User: What is the target, and where does the antibody sit?

Advisor: It is the flagellar protein FliJ from Enterococcus, possibly one domain of it. The site is helical, with hydrophobic patches among charged side chains. All structures and binding changes here are a model's predictions, not observations.

User: The target sequence is: MDKELFGLRMKVEETEEELNELKKSVGEIPFAYEACQKAINQQKEIWERVLHFSKGTDSERQVYQKLEALEDKQRKFTRAFSMADEEIEKELADRKARYERAEQLFEKGRREVLDENNV
The starting antibody Fv is: VH: QVQLKESGPGLVAPSQSLSITCTVSGFSLTSYAVHWVRQPPGKGLEWLGMMSSSGSTYYNSALKSRLSISKDNSKSQVFLKMNSLQTDDTAMYYCASGTERSDSHLDYWGQGTSVTVSS VL: DIVMTQSPSSLAMSVGQKVTMNCKSSQSLRFILNLFSALAWYQQKPGQSPKLLIYFGFLRNSGVPDRFIGSGSGTDFTLTISSVEAEDLADYFCQQNLNNVFTFGGGTKVEIK

This is the structural model for those sequences.
């Protein structure tokens, strides 16, 4: 009885810790996104300045190609972050469900112990 | 440890210009954004503008024609200038910063400096 | 510009009660992921500077008690205090930070009976 209830409590703590670790990792994603966007925007600013000085020269087309490549990189980067959204939501939901199930089983076991003691 | 402190004139006559200095410590102005926010007595918060970590400036669109934000990285100072003051510019003026990782929210706040515009 | 509207303008609650306040934006604050919004919540106690509570819509800032819960998405957001304490007497402001031009809501004053 005590060993079983202790095991159920340990499962609650384990699943809660797993959920909290994922939440912590998920909380880093917006910062990673902002860092990458800042880096791409800084490169775009550099090439836009180069474009200003390359207008009417033989290099102008190559500078436009660099800017287009940066726009494409930005779209691909944004798409990669957006595609992760569904997978992250699924994993959060799965870990939350495991925690809630463990908590339900612990509470049921605790109530059963209380009922037996009140006999 | 991150600190911000505002220093301003206290009392200003109508139609004159306001100049406020935010002195920062515990971080570099090349790594952190600094924002300006004001609060009229008994009223809510109004965002005025920011100096981003990359050195770009952004302004409240309704006030943009009267505002100028600049910085001196070597002195760890950010400057707010507002022209053509009127009595409804009376407020507490705060500087606040994000973190090294994000310009997007205001993690650290100064204590504010009171500015009264009176005829 | 993105307009931020908070409701109610004030409320009064007894210690231990659940407090709910709302913030609505004039356009979506959806960040790159549906989980995140370009939305922060601040607490300002009487005579003090504002303090960041919640960022990206639901993430609690360091040192913020678990009773403060940010939720919502798109244009509709909620700050909940699950069991209010006397020290929670303050004004609460939402703020959008989508596109480097920031806007605060008008605030909600929370009083403790």
């Amino acid at each position: 009885m005590d060993k079983e209830l202790f095991g159920l409590r340990m499962k609650v703590e384990e699943t809660e810790e797993e959920l909290n670790e994922l939440k912590k990792s998920v909380g880093e994603i917006p910062f990673a996104y902002e860092a990458c966007q800042k880096a791409i925007n800084q490169q775009k600013e550099i090439w836009e300045r180069v474009l200003h000085f390359s207008k009417g020269t033989d290099s102008e087309r190559q500078v436009y190609q660099k800017l287009e490549a940066l726009e494409d990189k930005q779209r691909k980067f944004t798409r990669a972050f957006s595609m992760a959204d569904e997978e992250i939501e699924k994993e959060l939901a799965d870990r939350k469900a495991r925690y809630e199930r463990a908590e339900q089983l612990f509470e049921k076991g605790r109530r059963e112990v209380l009922d037996e003691n009140n006999v | 440890q991150v600190q911000l402190k505002e220093s301003g004139p206290g009392l200003v006559a109508p139609s004159q210009s306001l100049s406020i200095t935010c002195t920062v410590s515990g971080f570099s102005l090349t790594s952190y954004a600094v924002h300006w926010v004001r609060q009229p007595p008994g009223k809510g918060l109004e965002w005025l503008g920011m100096m981003s970590s990359s050195g770009s400036t952004y302004y409240n669109s309704a006030l943009k024609s009267r505002l100028s934000i600049s910085k001196d990285n070597s002195k760890s100072q950010v400057f707010l200038k507002m022209n053509s003051l009127q009595t409804d510019d009376t407020a507490m003026y705060y500087c606040a910063s994000g973190t090294e990782r994000s310009d997007s929210h205001l993690d650290y706040w100064g204590q504010g400096t009171s500015v009264t515009v009176s005829s | 510009d993105i307009v931020m509207t908070q409701s109610p303008s004030s409320l009064a609650m007894s210690v231990g009660q659940k407090v709910t306040m709302n913030c609505k934006s004039s356009q979506s604050l959806r960040f790159i992921l549906n989980l995140f919004s370009a939305l922060a919540w601040y607490q300002q106690k009487p005579g003090q500077s504002p303090k960041l509570l919640i960022y990206f819509g639901f993430l609690r800032n360091s040192g913020v008690p678990d009773r403060f819960i940010g939720s919502g998405s798109g244009t509709d957001f909620t700050l909940t205090i699950s069991s209010v304490e006397a020290e929670d007497l303050a004004d609460y402001f939402c703020q959008q930070n989508l596109n480097n031009v920031f806007t605060f809501g008008g605030g909600t004053k929370v009083e403790i009976k």
How are residues named?

Advisor: H: and L: mark the heavy and light chains, and target residues have no prefix. Numbering is sequential along each chain.

User: The first variant combines H:S53E, L:A38N and L:G57T. H:S53 hydrogen-bonds to K38, while the other two lack steady contacts. Is the effect on affinity enhancing, neutral or detrimental?

Advisor: Detrimental, by prediction. No reliable pose emerges, so contacts cannot explain it, and no mutation can be singled out. The starting design stays.

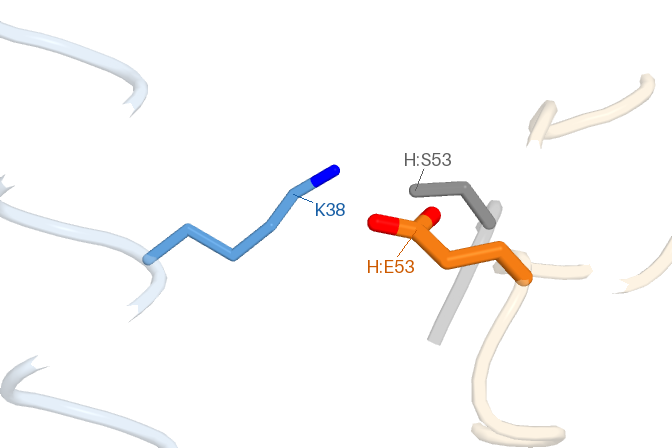
H:S53E near K38, overlaid on the earlier pose, with old side chains gray, new ones orange and target residues blue. These views use one predicted model apiece and draw its polar contacts as dashes; the discussion ignores those that don't recur across predictions.

User: Take H:S54T, L:I32T and L:L35R. H:S54 grazes Q42, L:I32 packs against Y33 and F81, and L:L35 brushes V26, E89 and L92. Do they improve binding?

Advisor: Yes, in the model. H:T54 rests against K38 and Q42, L:T32 meets P30 and Y33, and L:R35 forms a salt bridge with E89. Charge pairing and added heavy-chain packing may both help. All three carry forward.

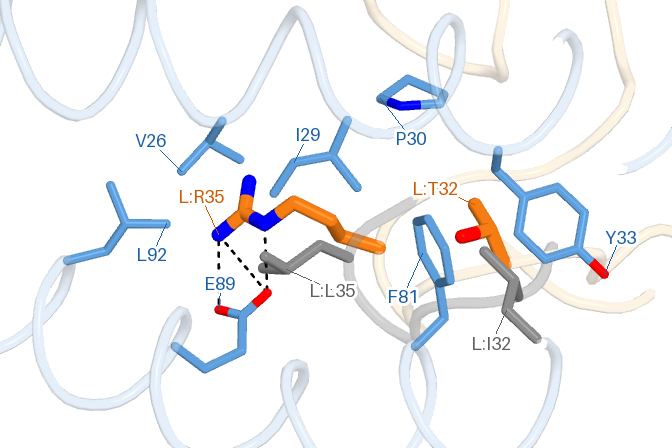
L:I32T and L:L35R with P30, Y33, F81 and E89.

User: L:N34 packs against D85 and hydrogen-bonds to it through backbone and side chain. Is the effect of L:N34S positive, negative or null?

Advisor: Positive for predicted affinity. Serine keeps both bonds, while L:L33 gains packing with F81, and L:R35 with E89 and L92. The smaller residue probably lets CDR-L1 settle closer. This becomes the best design so far.

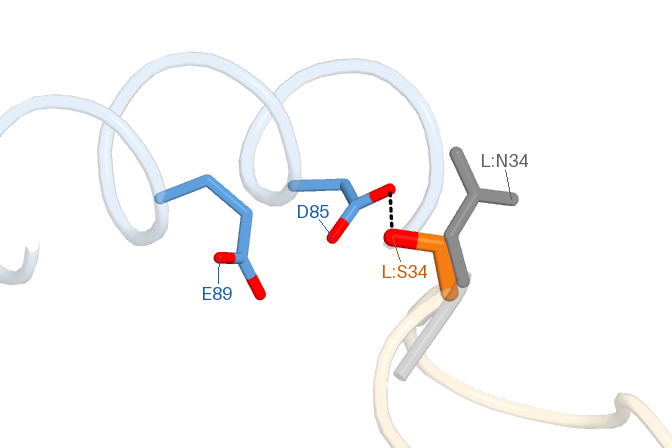
L:N34S with D85 and E89.

User: H:Y58 only skims E45, and L:F56 lies against P30, F31 and E34. Is H:Y58W with L:F56L better, worse or the same as the best design so far?

Advisor: Far worse, as computed, with no dependable pose. Leucine may cover the patch less well than an aromatic ring, or tryptophan may be too bulky.

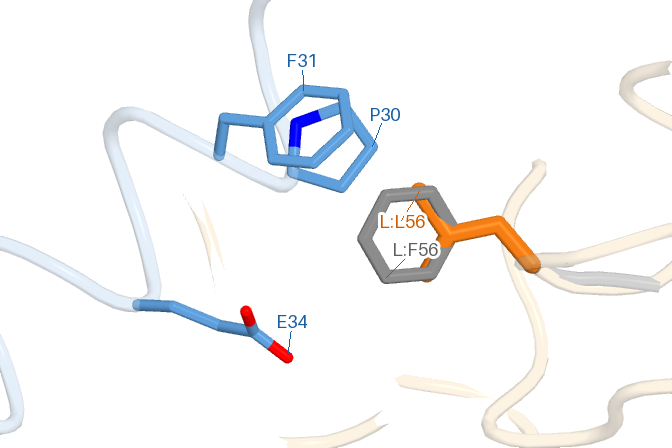
L:F56L overlaid on the earlier pose, with P30, F31 and E34.

User: H:S53 still hydrogen-bonds to K38. Should H:S53E alone count as a gain-of-binding variant?

Advisor: No, it is predicted to lose much binding, and the pose is uncertain. Glutamate might seem a natural partner for lysine, but its length or charge may suit this acid-rich surface poorly.

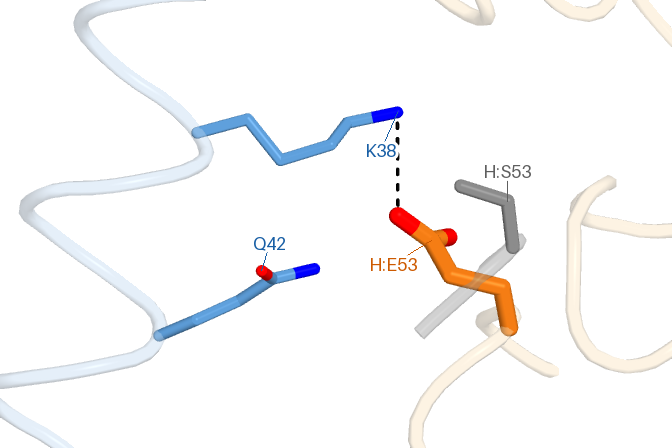
H:S53E with K38 and Q42.

User: H:S102 touches F31 and hydrogen-bonds to E34. How would you classify H:S102A?

Advisor: Detrimental to modelled affinity. Alanine keeps the F31 contact but cannot bond to E34, and the antibody adopts a different pose. The hydroxyl likely helps position CDR-H3 in this design.

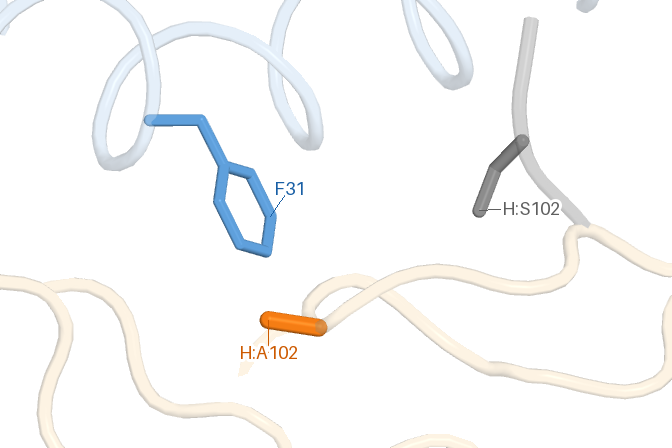
H:S102A with F31, the old binder overlaid on the new pose.

User: Does L:F56Y improve binding, given that the phenylalanine sits against P30, F31 and E34?

Advisor: No, predicted binding is worse. Tyrosine retains P30 and F31 and trades packing on E34 for a hydrogen bond. That bond may not repay the cost of taking a hydroxyl out of water.

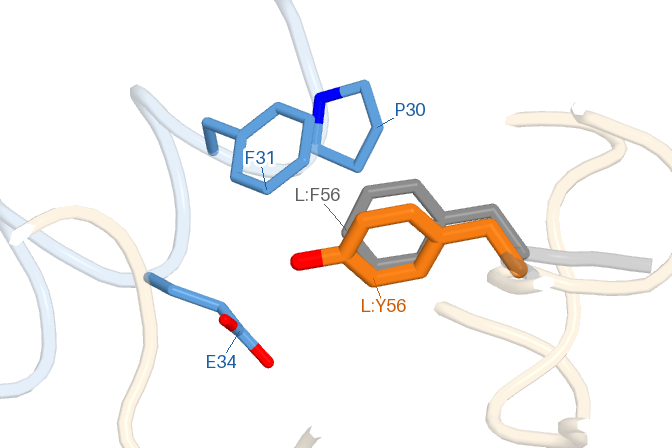
L:F56Y with P30, F31 and E34.

User: Consider H:S56T, L:S34Y and L:F36Y. H:S56 hydrogen-bonds to E45, L:S34 bonds twice to D85, and L:F36 contacts V26 and P30. Positive, negative or null?

Advisor: Strongly negative, by prediction. L:Y36 adds a bond to the V26 backbone, but H:T56 loses steady contact and L:Y34 abandons D85 for E89. Those losses plausibly outweigh the new bonds.

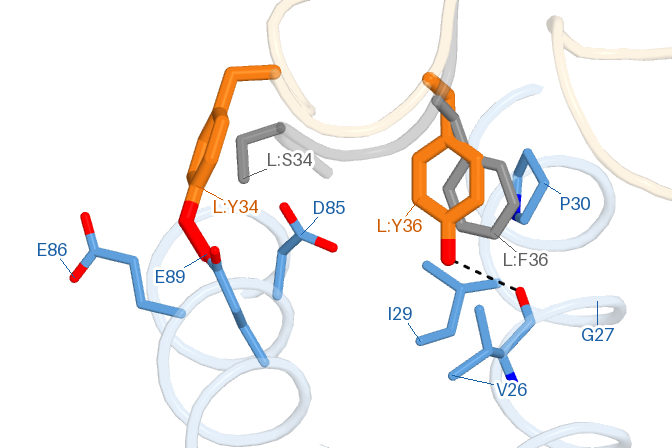
L:F36Y and L:S34Y with V26, P30, D85 and E89.

User: How does H:S56L with L:F56N compare with the best design so far? These replace the serine bonded to E45 and the ring against P30, F31 and E34.

Advisor: Much worse in the model. The antibody binds in another pose, with H:L56 on A80 and M83 and L:N56 grazing E68. Removing both a polar and a hydrophobic anchor probably unseats it.

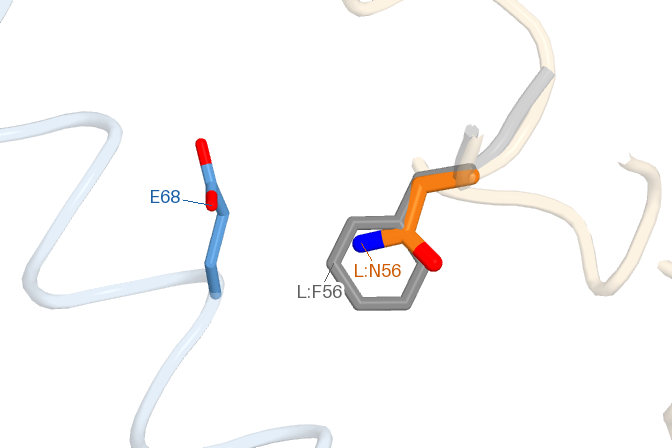
L:F56N with E68, the old binder overlaid on the new pose.

User: L:R35 packs against E89 and L92 and salt-bridges to E89. Is the reversion L:R35L a gain-of-binding variant?

Advisor: No, the predicted loss is large. Leucine still packs against both and makes a backbone bond to D85, but the salt bridge is gone. This single mutation suggests that the positive charge matters.

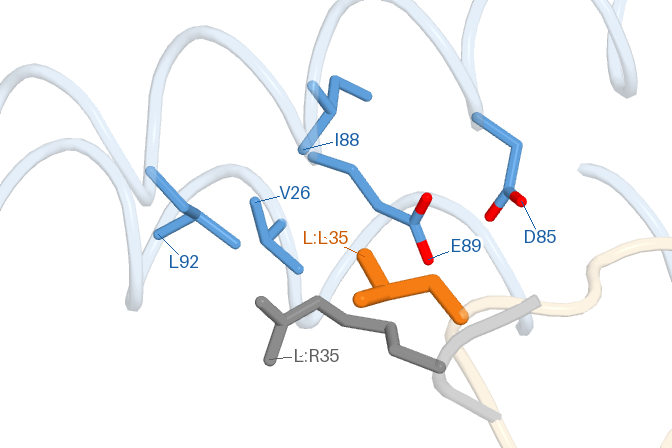
L:R35L with D85, E89 and L92.

User: Classify H:Y58K, L:T32R and L:L33F together. H:Y58 skims E45, L:T32 contacts P30 and Y33, and L:L33 contacts I29, F81 and D85.

Advisor: Severely detrimental, as computed. H:K58 finds no steady partner, L:R32 only brushes Y33 and T78, and L:F33 moves to Y33, F81 and S82. L:S34 loses its backbone bond to D85, so the larger side chains may be displacing CDR-L1.

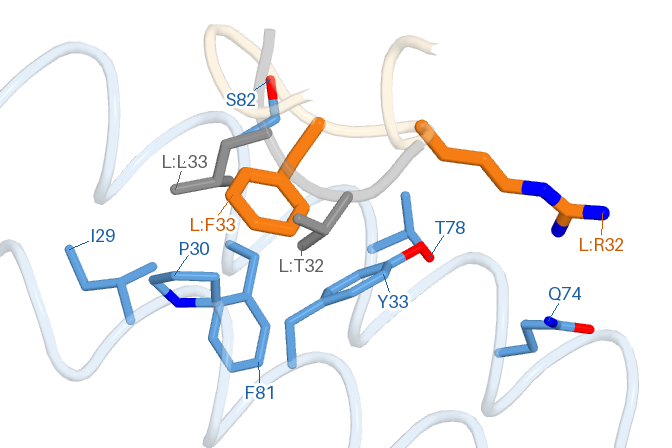
L:L33F and L:T32R with Y33, T78, F81 and S82, the old binder overlaid on the new pose.

User: Do H:T54S, H:S102A and L:L33K improve binding? H:T54 packs against K38 and Q42, H:S102 contacts F31 and E34, and L:L33 meets I29, F81 and D85.

Advisor: No, predicted binding is far worse, and no pose is trustworthy. H:S102A was already unfavorable alone, and a lysine beside hydrophobic I29 and F81 could add to the cost.

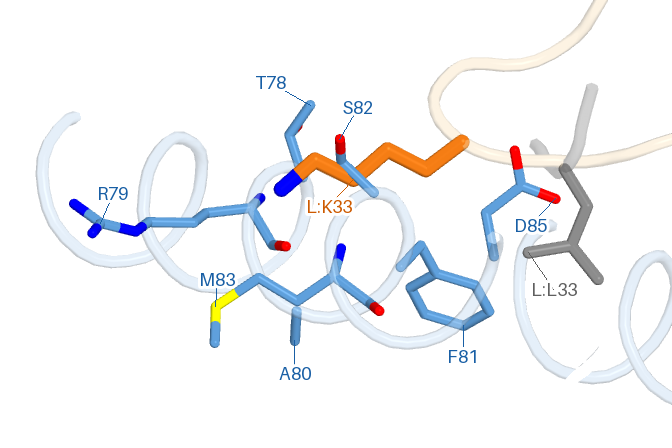
L:L33K overlaid on the earlier pose, with F81, S82 and D85.

User: What sign does the effect of H:S53N, L:L33M and L:Y55D take? H:S53 bonds to K38, L:L33 contacts I29, F81 and D85, and framework residue L:Y55 packs against F31.

Advisor: Strongly negative in the model. The pose shifts, H:N53 loses steady contact, L:M33 moves to T78, and L:D55 hardly reaches F31. CDR-H3 gains bonds to K38 and E34, apparently too little to offset the losses.

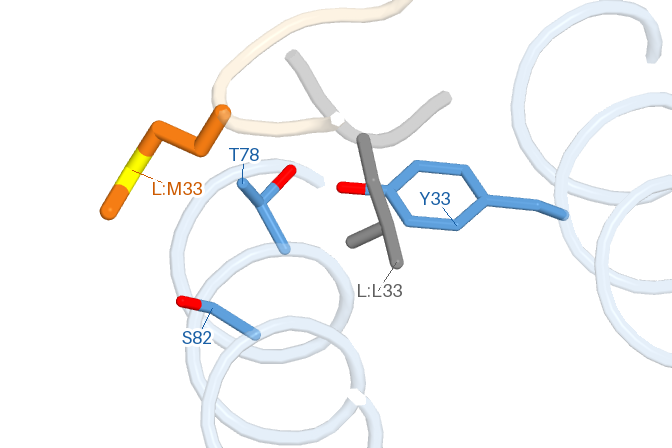
L:L33M with Y33, T78 and S82, the old binder overlaid on the new pose.

User: H:D103 forms a salt bridge with K38, and L:A38 has no steady contact. Is H:D103P with L:A38K better, worse or the same?

Advisor: Better, by prediction. H:P103 packs against E34 and K38, L:K38 salt-bridges to E34, and CDR-H2 gains contacts with I46 and R49. H:S102 loses its E34 bond, for which the lysine may compensate, while proline may stiffen CDR-H3. Their shares cannot be separated, and both join the best design so far.

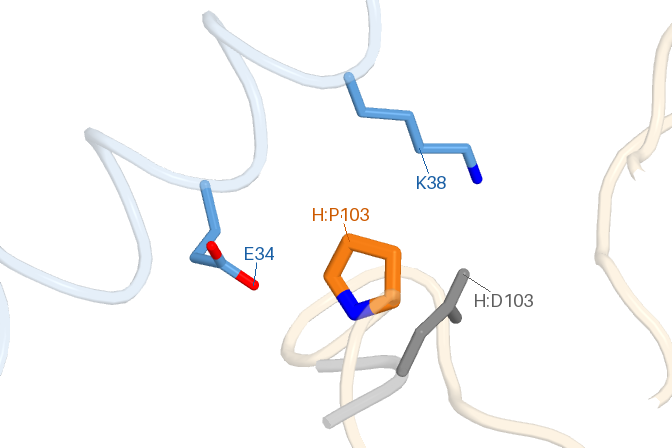
H:D103P with E34 and K38.

User: L:L59 lies against G27 and F31. Is L:L59H a gain-of-binding variant?

Advisor: No, computed binding falls sharply. Histidine keeps F31 but loses G27, and heavy-chain contacts with I46, R49 and F31 drop away. A polar ring probably fits this nonpolar spot less well than leucine.

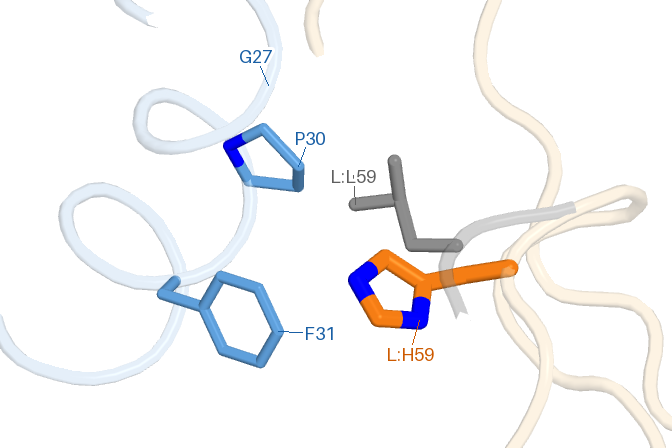
L:L59H with G27, P30 and F31.

User: Which design is best overall?

Advisor: The one carrying H:S54T, H:D103P, L:I32T, L:N34S, L:L35R and L:A38K. It is predicted to bind far better than the start, with a confidently modelled interface.
Its sequence is: VH: QVQLKESGPGLVAPSQSLSITCTVSGFSLTSYAVHWVRQPPGKGLEWLGMMSSTGSTYYNSALKSRLSISKDNSKSQVFLKMNSLQTDDTAMYYCASGTERSPSHLDYWGQGTSVTVSS VL: DIVMTQSPSSLAMSVGQKVTMNCKSSQSLRFTLSRFSKLAWYQQKPGQSPKLLIYFGFLRNSGVPDRFIGSGSGTDFTLTISSVEAEDLADYFCQQNLNNVFTFGGGTKVEIK

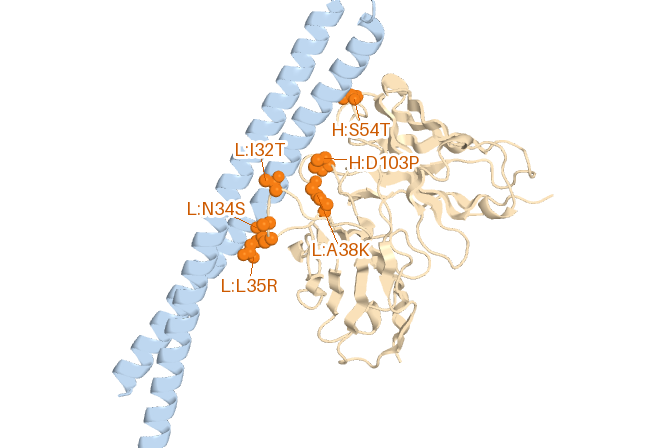
The final complex, with the target pale blue, the binder pale orange and mutated side chains as orange spheres.

User: What does this target want from a binder?

Advisor: The predictions favor hydrophobic cover from V26 to Y33, supplied by L:F31, L:L33, L:F36, L:Y55, L:F56 and L:L59. Single mutations support phenylalanine over tyrosine at L:56 and leucine over histidine at L:59.

Around that patch, they favor positive charges facing acids: L:R35 at E89, L:K38 at E34 and H:R101 at E28. Only L:R35 was tested alone, and H:R101 was never varied.

Compact residues suit the other contacts: L:S34 bonded to D85, L:T32 against Y33 and F81, H:S102 beside F31, H:P103 against E34 and K38, and H:S52, H:S53, H:T54 and H:S56 along the stretch from Q42 to R49.

The predictions disfavor glutamate at H:53, removing the charge at L:35 and adding polarity against P30 and F31. Grouped mutations also caution, less firmly, against extra bulk at L:32 to L:34.